User: The target is ribosomal RNA large subunit methyltransferase H from an Acidobacteriota bacterium. Where does this 67-residue minibinder sit on it?

Target: MKLHLVWIGKTKERNCAALIADYQQRLARFTTIETSELKEPSPVRDEKRLVEREGERILAAVERDDFIVLLDERGRHFSSPALAEWIGARQQASVKRLAFIIGGFAGVSEAVKERAQLTWSLSQLTLPHELARVILAEQLYRAYTLLAGLPYHKS

Starting design: MEKMTIEELKKNPDFRATYEWLHRYKEEMGASEEYLRKAIEALANFYNEAYELMRRGLIKGRPIRWY

Computed backbone of the complex, before any changes:
Amino acid sequence: MKLHLVWIGKTKERNCAALIADYQQRLARFTTIETSELKEPSPVRDEKRLVEREGERILAAVERDDFIVLLDERGRHFSSPALAEWIGARQQASVKRLAFIIGGFAGVSEAVKERAQLTWSLSQLTLPHELARVILAEQLYRAYTLLAGLPYHKS
Amino acid sequence: MEKMTIEELKKNPDFRATYEWLHRYKEEMGASEEYLRKAIEALANFYNEAYELMRRGLIKGRPIRWY
Repeated sequence: MKLHLVWIGKTKERNCAALIADYQQRLARFTTIETSELKEPSPVRDEKRLVEREGERILAAVERDDFIVLLDERGRHFSSPALAEWIGARQQASVKRLAFIIGGFAGVSEAVKERAQLTWSLSQLTLPHELARVILAEQLYRAYTLLAGLPYHKS
Repeated sequence: MEKMTIEELKKNPDFRATYEWLHRYKEEMGASEEYLRKAIEALANFYNEAYELMRRGLIKGRPIRWY
């Protein structure tokens, strides 16, 4: 099973970029991982049109057979053991690619919501967008260490 | 406006809530002190950038919405 992380805009903050790169490298020891930092649409005043254009780019970046997880504050919460168990069940079900989507500043289009097969909440708090990317990568790494029976506290 | 320190930023309720959440997250998940330090520095940079944009009139109201 492969992982695909998908979000709008490049990671510009140096600490977030460093943390994401670190956890992606750690994840690469367990599975194939890809990251798509999709180009932001041209600025428009109509937030609804912005969200629709972002949705088109997101859906173009995923494949028909992808299992889609949408990151949204209203989604399901997971403990690390529960997330690890859920990921393991996707592997047992022969899921080829697991795609995690973080939308843009105004959320995601209805088309993206309809395509999502699970909605996952990282925190009840509104996180800065680039910190949400860090938390996503870290949570996935923990899940894979649990599946492998490895300890967390090596650092 | 000049860059605000962590202590100055903690006067903002939204910053303080996320700051406190990051400390709990680090403790509960067993993340490193380096992880926490980088995450807090990133949070401060985002708020300072948002306040600078507000001063220049490039955004209105509260800091930029996230995730």

Expert: Its second and third helices lie against target helices bearing Leu19, Tyr23, Leu131 and Glu138, while its tail meets the target loop around Thr126. All structures and changes in binding described here are computed predictions, unconfirmed by measurement.

User: What does the first step, Lys38 to His with Phe46 to Arg, do?

Expert: It comes out far behind in the prediction. No reliable bound arrangement emerges, so there are no new contacts to interpret. Binder Phe46 originally rests against target Glu13, Cys16, Pro128 and Glu130. Burying a charge there may be costly, but neither substitution is tested alone. The starting sequence remains the working design.

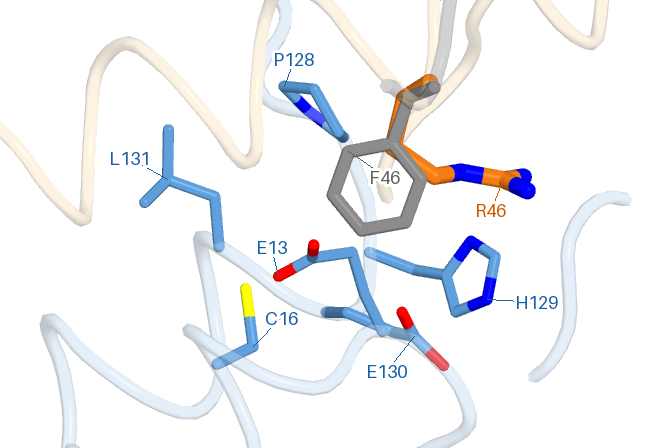
Phe46 to Arg near target Cys16 and Pro128, with the old side chain gray, the new one orange and target residues blue. Here and below, any dashes link polar atoms that lie close in one sampled model; a bond that most other predictions lack is treated as absent in the text.

User: And Trp21 to Ile, Lys38 to Tyr and Arg65 to Lys?

Expert: Predicted affinity is much lower. Binder Trp21 spans target Ser123, Leu125, Leu127 and Ile135, whereas isoleucine reaches only Leu125. The other substituted positions keep their partners, so losing the broad ring is the likeliest cause.

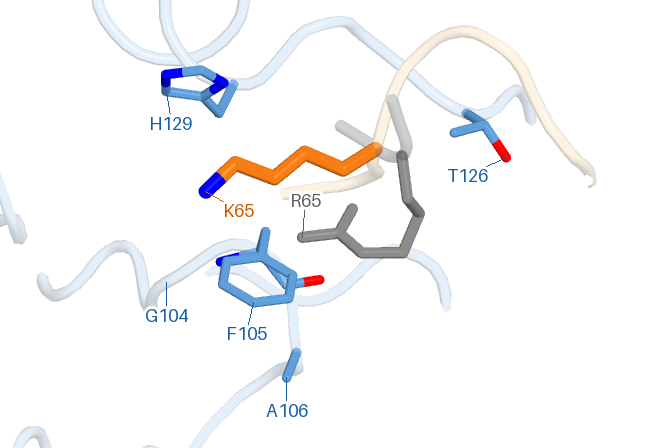
Arg65 to Lys near target Phe105.

User: What about Trp66 to Lys with Tyr67 to Gln?

Expert: The predicted effect is positive, and this becomes the working design. Binder Lys66 keeps contact with target Thr126 and trades Leu127 for Glu73, whose negative charge may suit it. Binder position 67 loses its backbone hydrogen bond to target Leu127, while binder Asp14, Thr18 and Ile64 pick up target Thr126. Either substitution could be responsible.

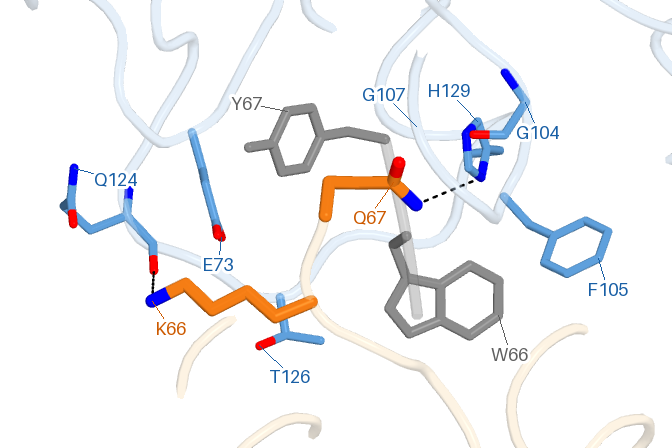
Trp66 to Lys and Tyr67 to Gln near target Glu73 and Thr126, with the old binder overlaid on the new pose.

User: How do Gly30 to Tyr and Ile64 to Asn fare?

Expert: The prediction is about level, so neither is kept. Binder Tyr30 meets target His153, while Asn64 gives up isoleucine's contacts with target Thr126 and Pro128. These changes may cancel, or both may matter little.

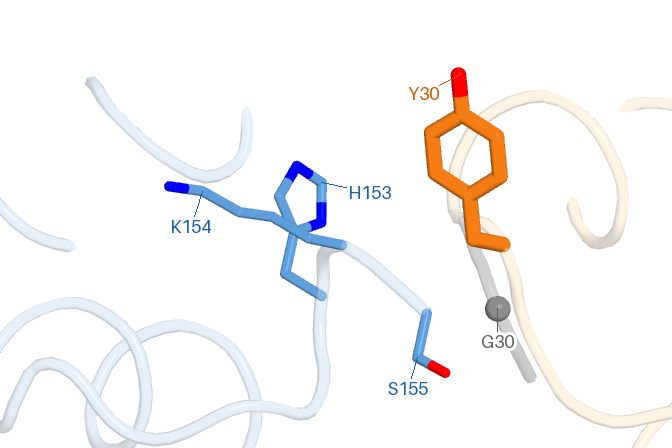
Gly30 to Tyr beside target His153 and Lys154.

User: What follows from Glu41 to Ala, Ile64 to Val and Gln67 to His?

Expert: Predicted affinity is essentially unchanged, and the working design stays. Binder position 41 loses a salt bridge to target Arg14 and a hydrogen bond to Asn15, suggesting these are dispensable. Binder Val64 still rests on target Pro128, and His67 only grazes the target.

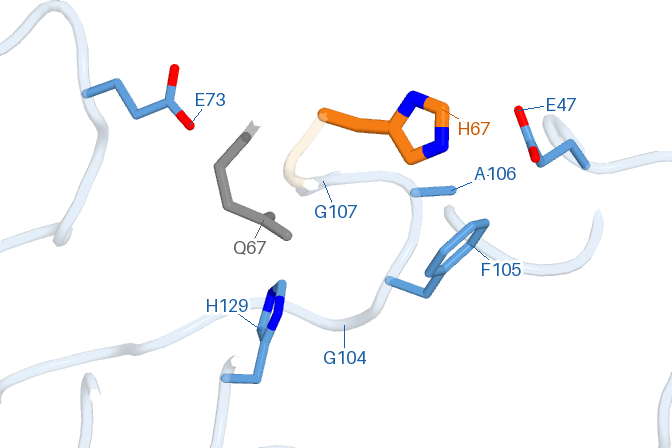
Gln67 to His near target Glu73 and Ala106.

User: And Leu43 to Ala with Phe46 to Asp?

Expert: The modelled interaction gets much weaker. Binder Ala43 cannot reach target Leu131 as leucine does, and Asp46 retains only target Pro128. Stripping away nonpolar surface while placing an acid near target Glu13 and Glu130 probably accounts for the drop.

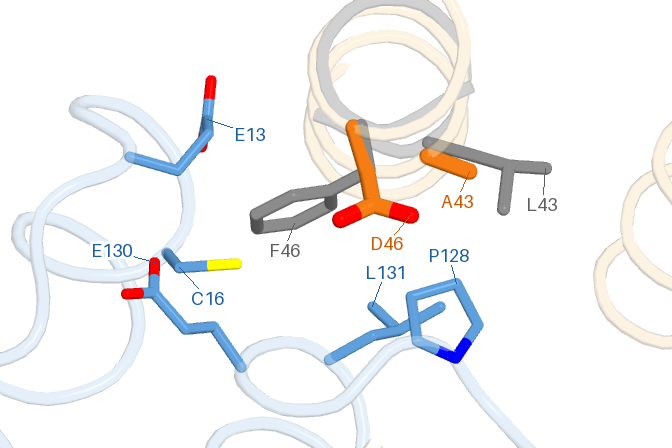
Leu43 to Ala and Phe46 to Asp around target Pro128 and Leu131.

User: What does Tyr47 to Gln do alone?

Expert: Its predicted effect is neutral, and it is not kept. The binder's tyrosine merely brushes target Thr126, and glutamine finds no lasting partner, so little seems to be at stake.

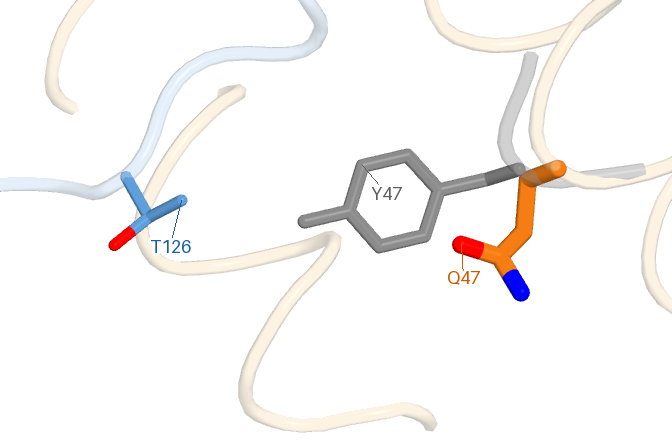
Tyr47 to Gln near target Thr126.

User: How about Ser32 to Phe, Glu41 to Ala and Lys66 to Ile?

Expert: This step comes out behind in the prediction. Binder position 66 loses target Glu73 and Thr126, and position 32 moves from target Lys154 and Ser155 to Arg26. Since binder Ala41 also appears in a neutral variant, the other two substitutions are likelier causes.

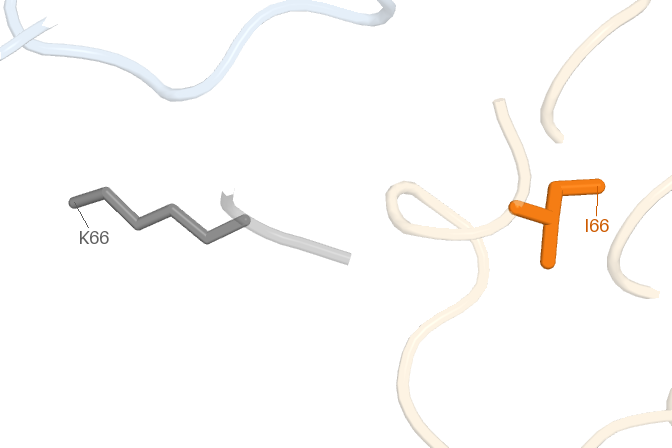
Lys66 to Ile, with the old binder overlaid on the new pose.

User: And Tyr35 to Trp?

Expert: Predicted affinity is higher, and Trp35 joins the working design. It keeps tyrosine's packing against target Leu19 and Tyr23, exchanges Val134 and Glu138 for Ile135, and adds a hydrogen bond to Tyr23. The credit belongs to this lone substitution, plausibly because indole combines a broad nonpolar face with a hydrogen-bond donor.

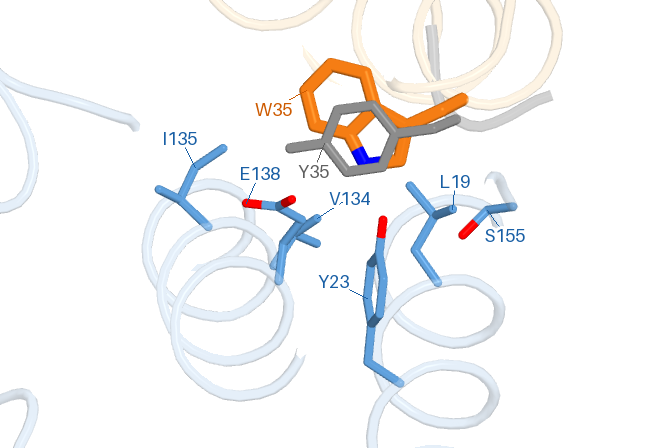
Tyr35 to Trp among target Leu19, Tyr23 and Ile135.

User: What happens with Ser32 to Tyr and Leu43 to Tyr?

Expert: The predicted effect is strongly negative. Binder Tyr32 gains a hydrogen bond to target Asp22, but Tyr43 loses target Leu131, and binder Trp35 loses its bond to target Tyr23. Together with the alanine variant, this suggests position 43 needs leucine's size and shape, though it never changes alone.

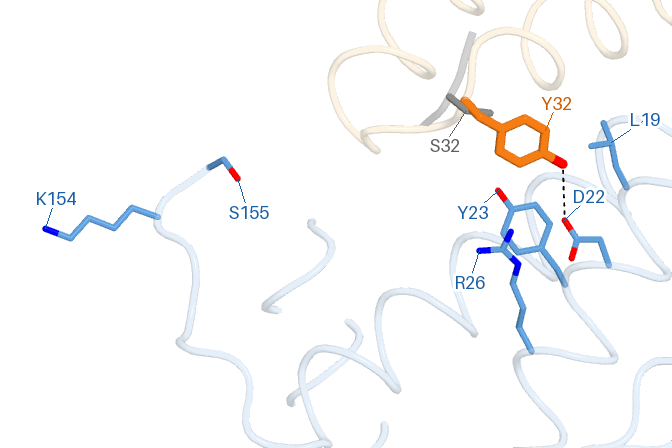
Ser32 to Tyr near target Asp22 and Tyr23.

User: And Glu34 to Asp, Glu41 to Leu and Phe46 to Tyr?

Expert: The modelled interaction holds about steady, so none is carried forward. Binder position 34 has no stable target contact either way, and losing the salt bridge from position 41 again seems tolerable. Binder Tyr46 keeps only target Pro128, as aspartate does, which hints that charge there matters more than the extent of contact.

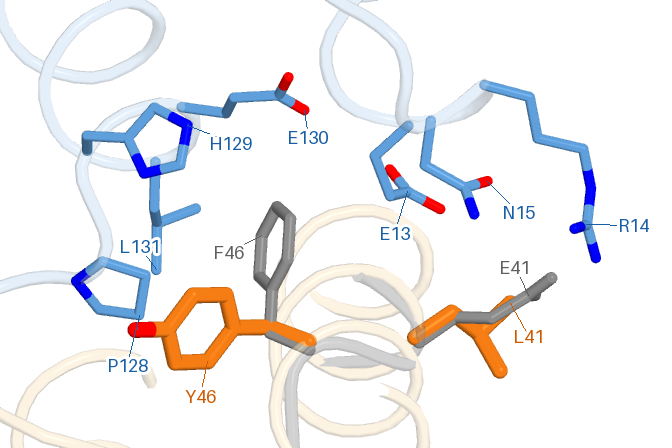
Phe46 to Tyr and Glu41 to Leu near target Arg14, Asn15 and Pro128.

User: What about Tyr25 to Asn with Ala39 to Tyr?

Expert: Predicted affinity is lower. Binder Tyr25 lies against target Ile135 and hydrogen-bonds to Glu138 and Gln139, all of which the shorter asparagine loses. Binder Tyr39 gains packing against target Leu131, Val134 and Ile135, but it may fail to compensate or may itself crowd the interface.

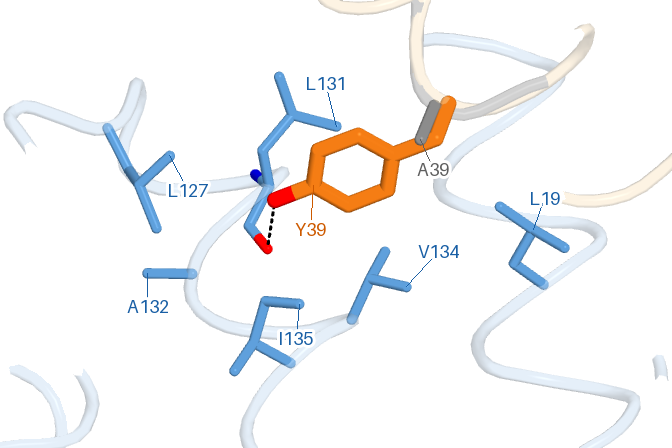
Ala39 to Tyr beside target Leu131, Val134 and Ile135.

User: How do Ala31 to Leu, Phe46 to Ile and Gln67 to Tyr fare?

Expert: They come out ahead in the prediction, and all enter the working design. Binder Leu31 reaches target Glu138 and Tyr152, where alanine has no lasting contact. Binder Ile46 keeps a nonpolar side chain against target Pro128 and Leu131.

Whereas binder Gln67 by now touches target Glu73 and His129, the restored tyrosine nestles among target Leu71, Asp72, Leu122, Leu127, His129 and Ala132, with hydrogen bonds to the backbone of Leu122, Ser123 and Leu127. Its share of the gain is not isolated, but the earlier tail step may have advanced despite removing it.

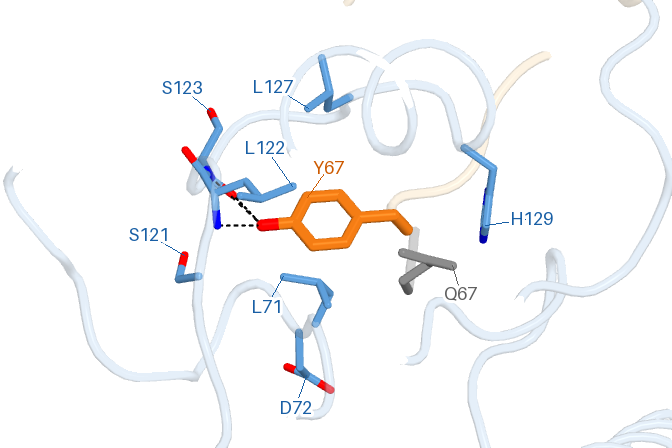
Gln67 to Tyr among target Leu71, Leu122 and Leu127, with the old binder overlaid on the new pose.

User: And Asp14 to Gln?

Expert: Predicted affinity hardly moves, so Asp14 stays. Glutamine only skims target Thr126, and binder Thr18 and Ile64 lose their contacts with it. Those contacts also vanish in both better and worse variants, making them a poor guide.

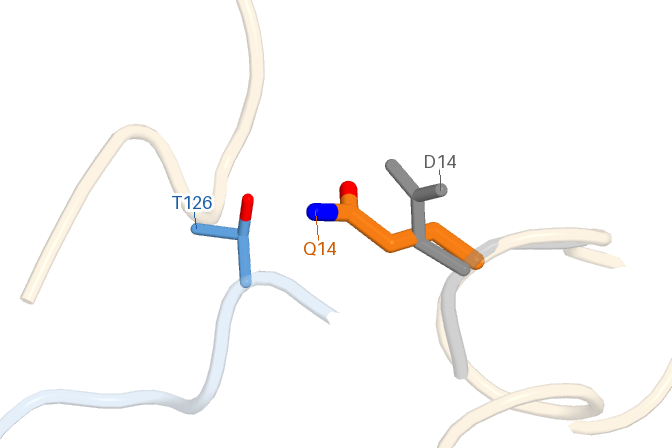
Asp14 to Gln beside target Thr126.

User: What do Met29 to Gln, Ile46 to Arg and Tyr47 to Glu do?

Expert: The modelled interaction gets weaker. Binder Gln29 preserves methionine's contacts with target Arg142 and adds a hydrogen bond, while Glu47 has no steady partner on the target. Binder Arg46 loses target Leu131. A charge at position 46 is again a plausible cause, though not an isolated one.

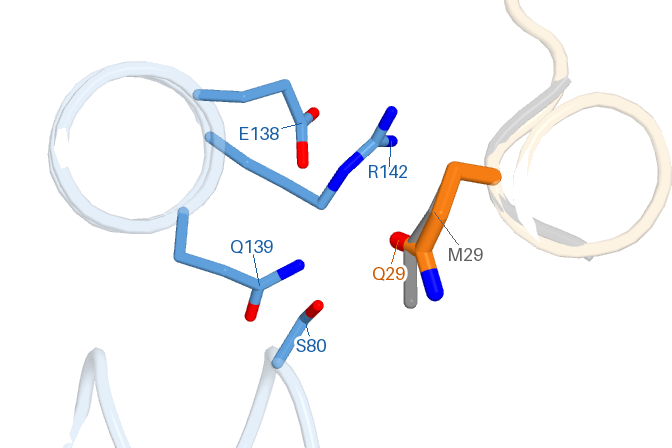
Met29 to Gln near target Gln139 and Arg142.

User: And Met29 to His, Leu31 to Arg and Lys66 to Phe?

Expert: Here the predicted effect is negative. Binder His29 and Arg31 gain hydrogen bonds but give up packing against target Arg142, Glu138 and Tyr152. Binder Phe66 touches target Thr126, Leu127 and Ala132, sacrificing lysine's salt bridge to target Glu73 and its bond to the Gln124 backbone. Those losses may outweigh the new contacts.

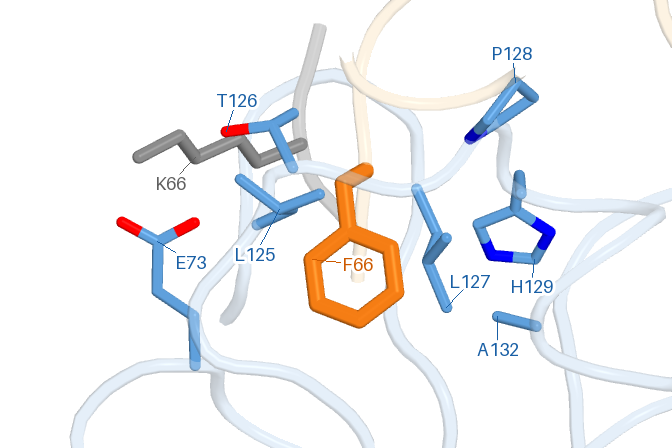
Lys66 to Phe near target Glu73, Thr126 and Leu127.

User: Which design is best overall?

Expert: The working design carrying Ala31 to Leu, Tyr35 to Trp, Phe46 to Ile and Trp66 to Lys, with Tyr67 restored. It comes out far ahead of the start in the prediction, and its interface is modelled with confidence.

Final design: MEKMTIEELKKNPDFRATYEWLHRYKEEMGLSEEWLRKAIEALANIYNEAYELMRRGLIKGRPIRKY

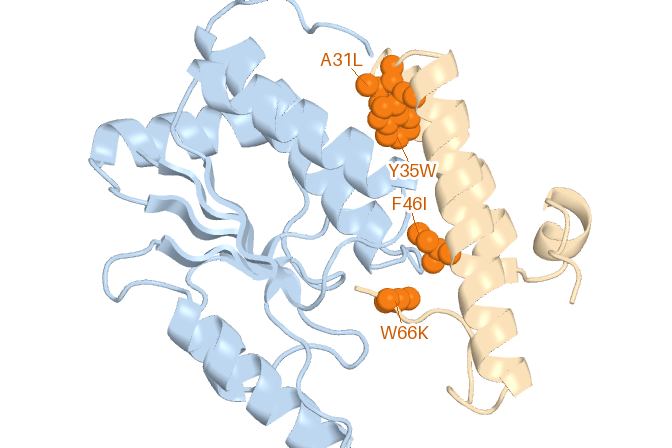
The final complex, with the target pale blue, the binder pale orange and side chains that differ from the start as orange spheres.

User: What does this target want from a binder?

Expert: The predictions favor aromatic side chains along the binder's helices: Trp21 against target Leu125 and Ile135, Tyr25 bonding to target Glu138 and Gln139, and Trp35 against target Tyr23. They also favor nonpolar Leu43 and Ile46 over target Pro128 and Leu131, and Leu31 beside target Tyr152. In the binder's tail, they favor Lys66 paired with target Glu73, and Tyr67 tucked against the target loop from Leu122 to Leu127. Of these, only Trp35 is supported by a single substitution; the rest are inferred from combined changes.

Binder positions 14, 41, 47 and 64 appear more forgiving. The predictions argue against shrinking binder Trp21 or Tyr25, putting alanine or tyrosine at 43, placing either charge at 46, or making 66 hydrophobic.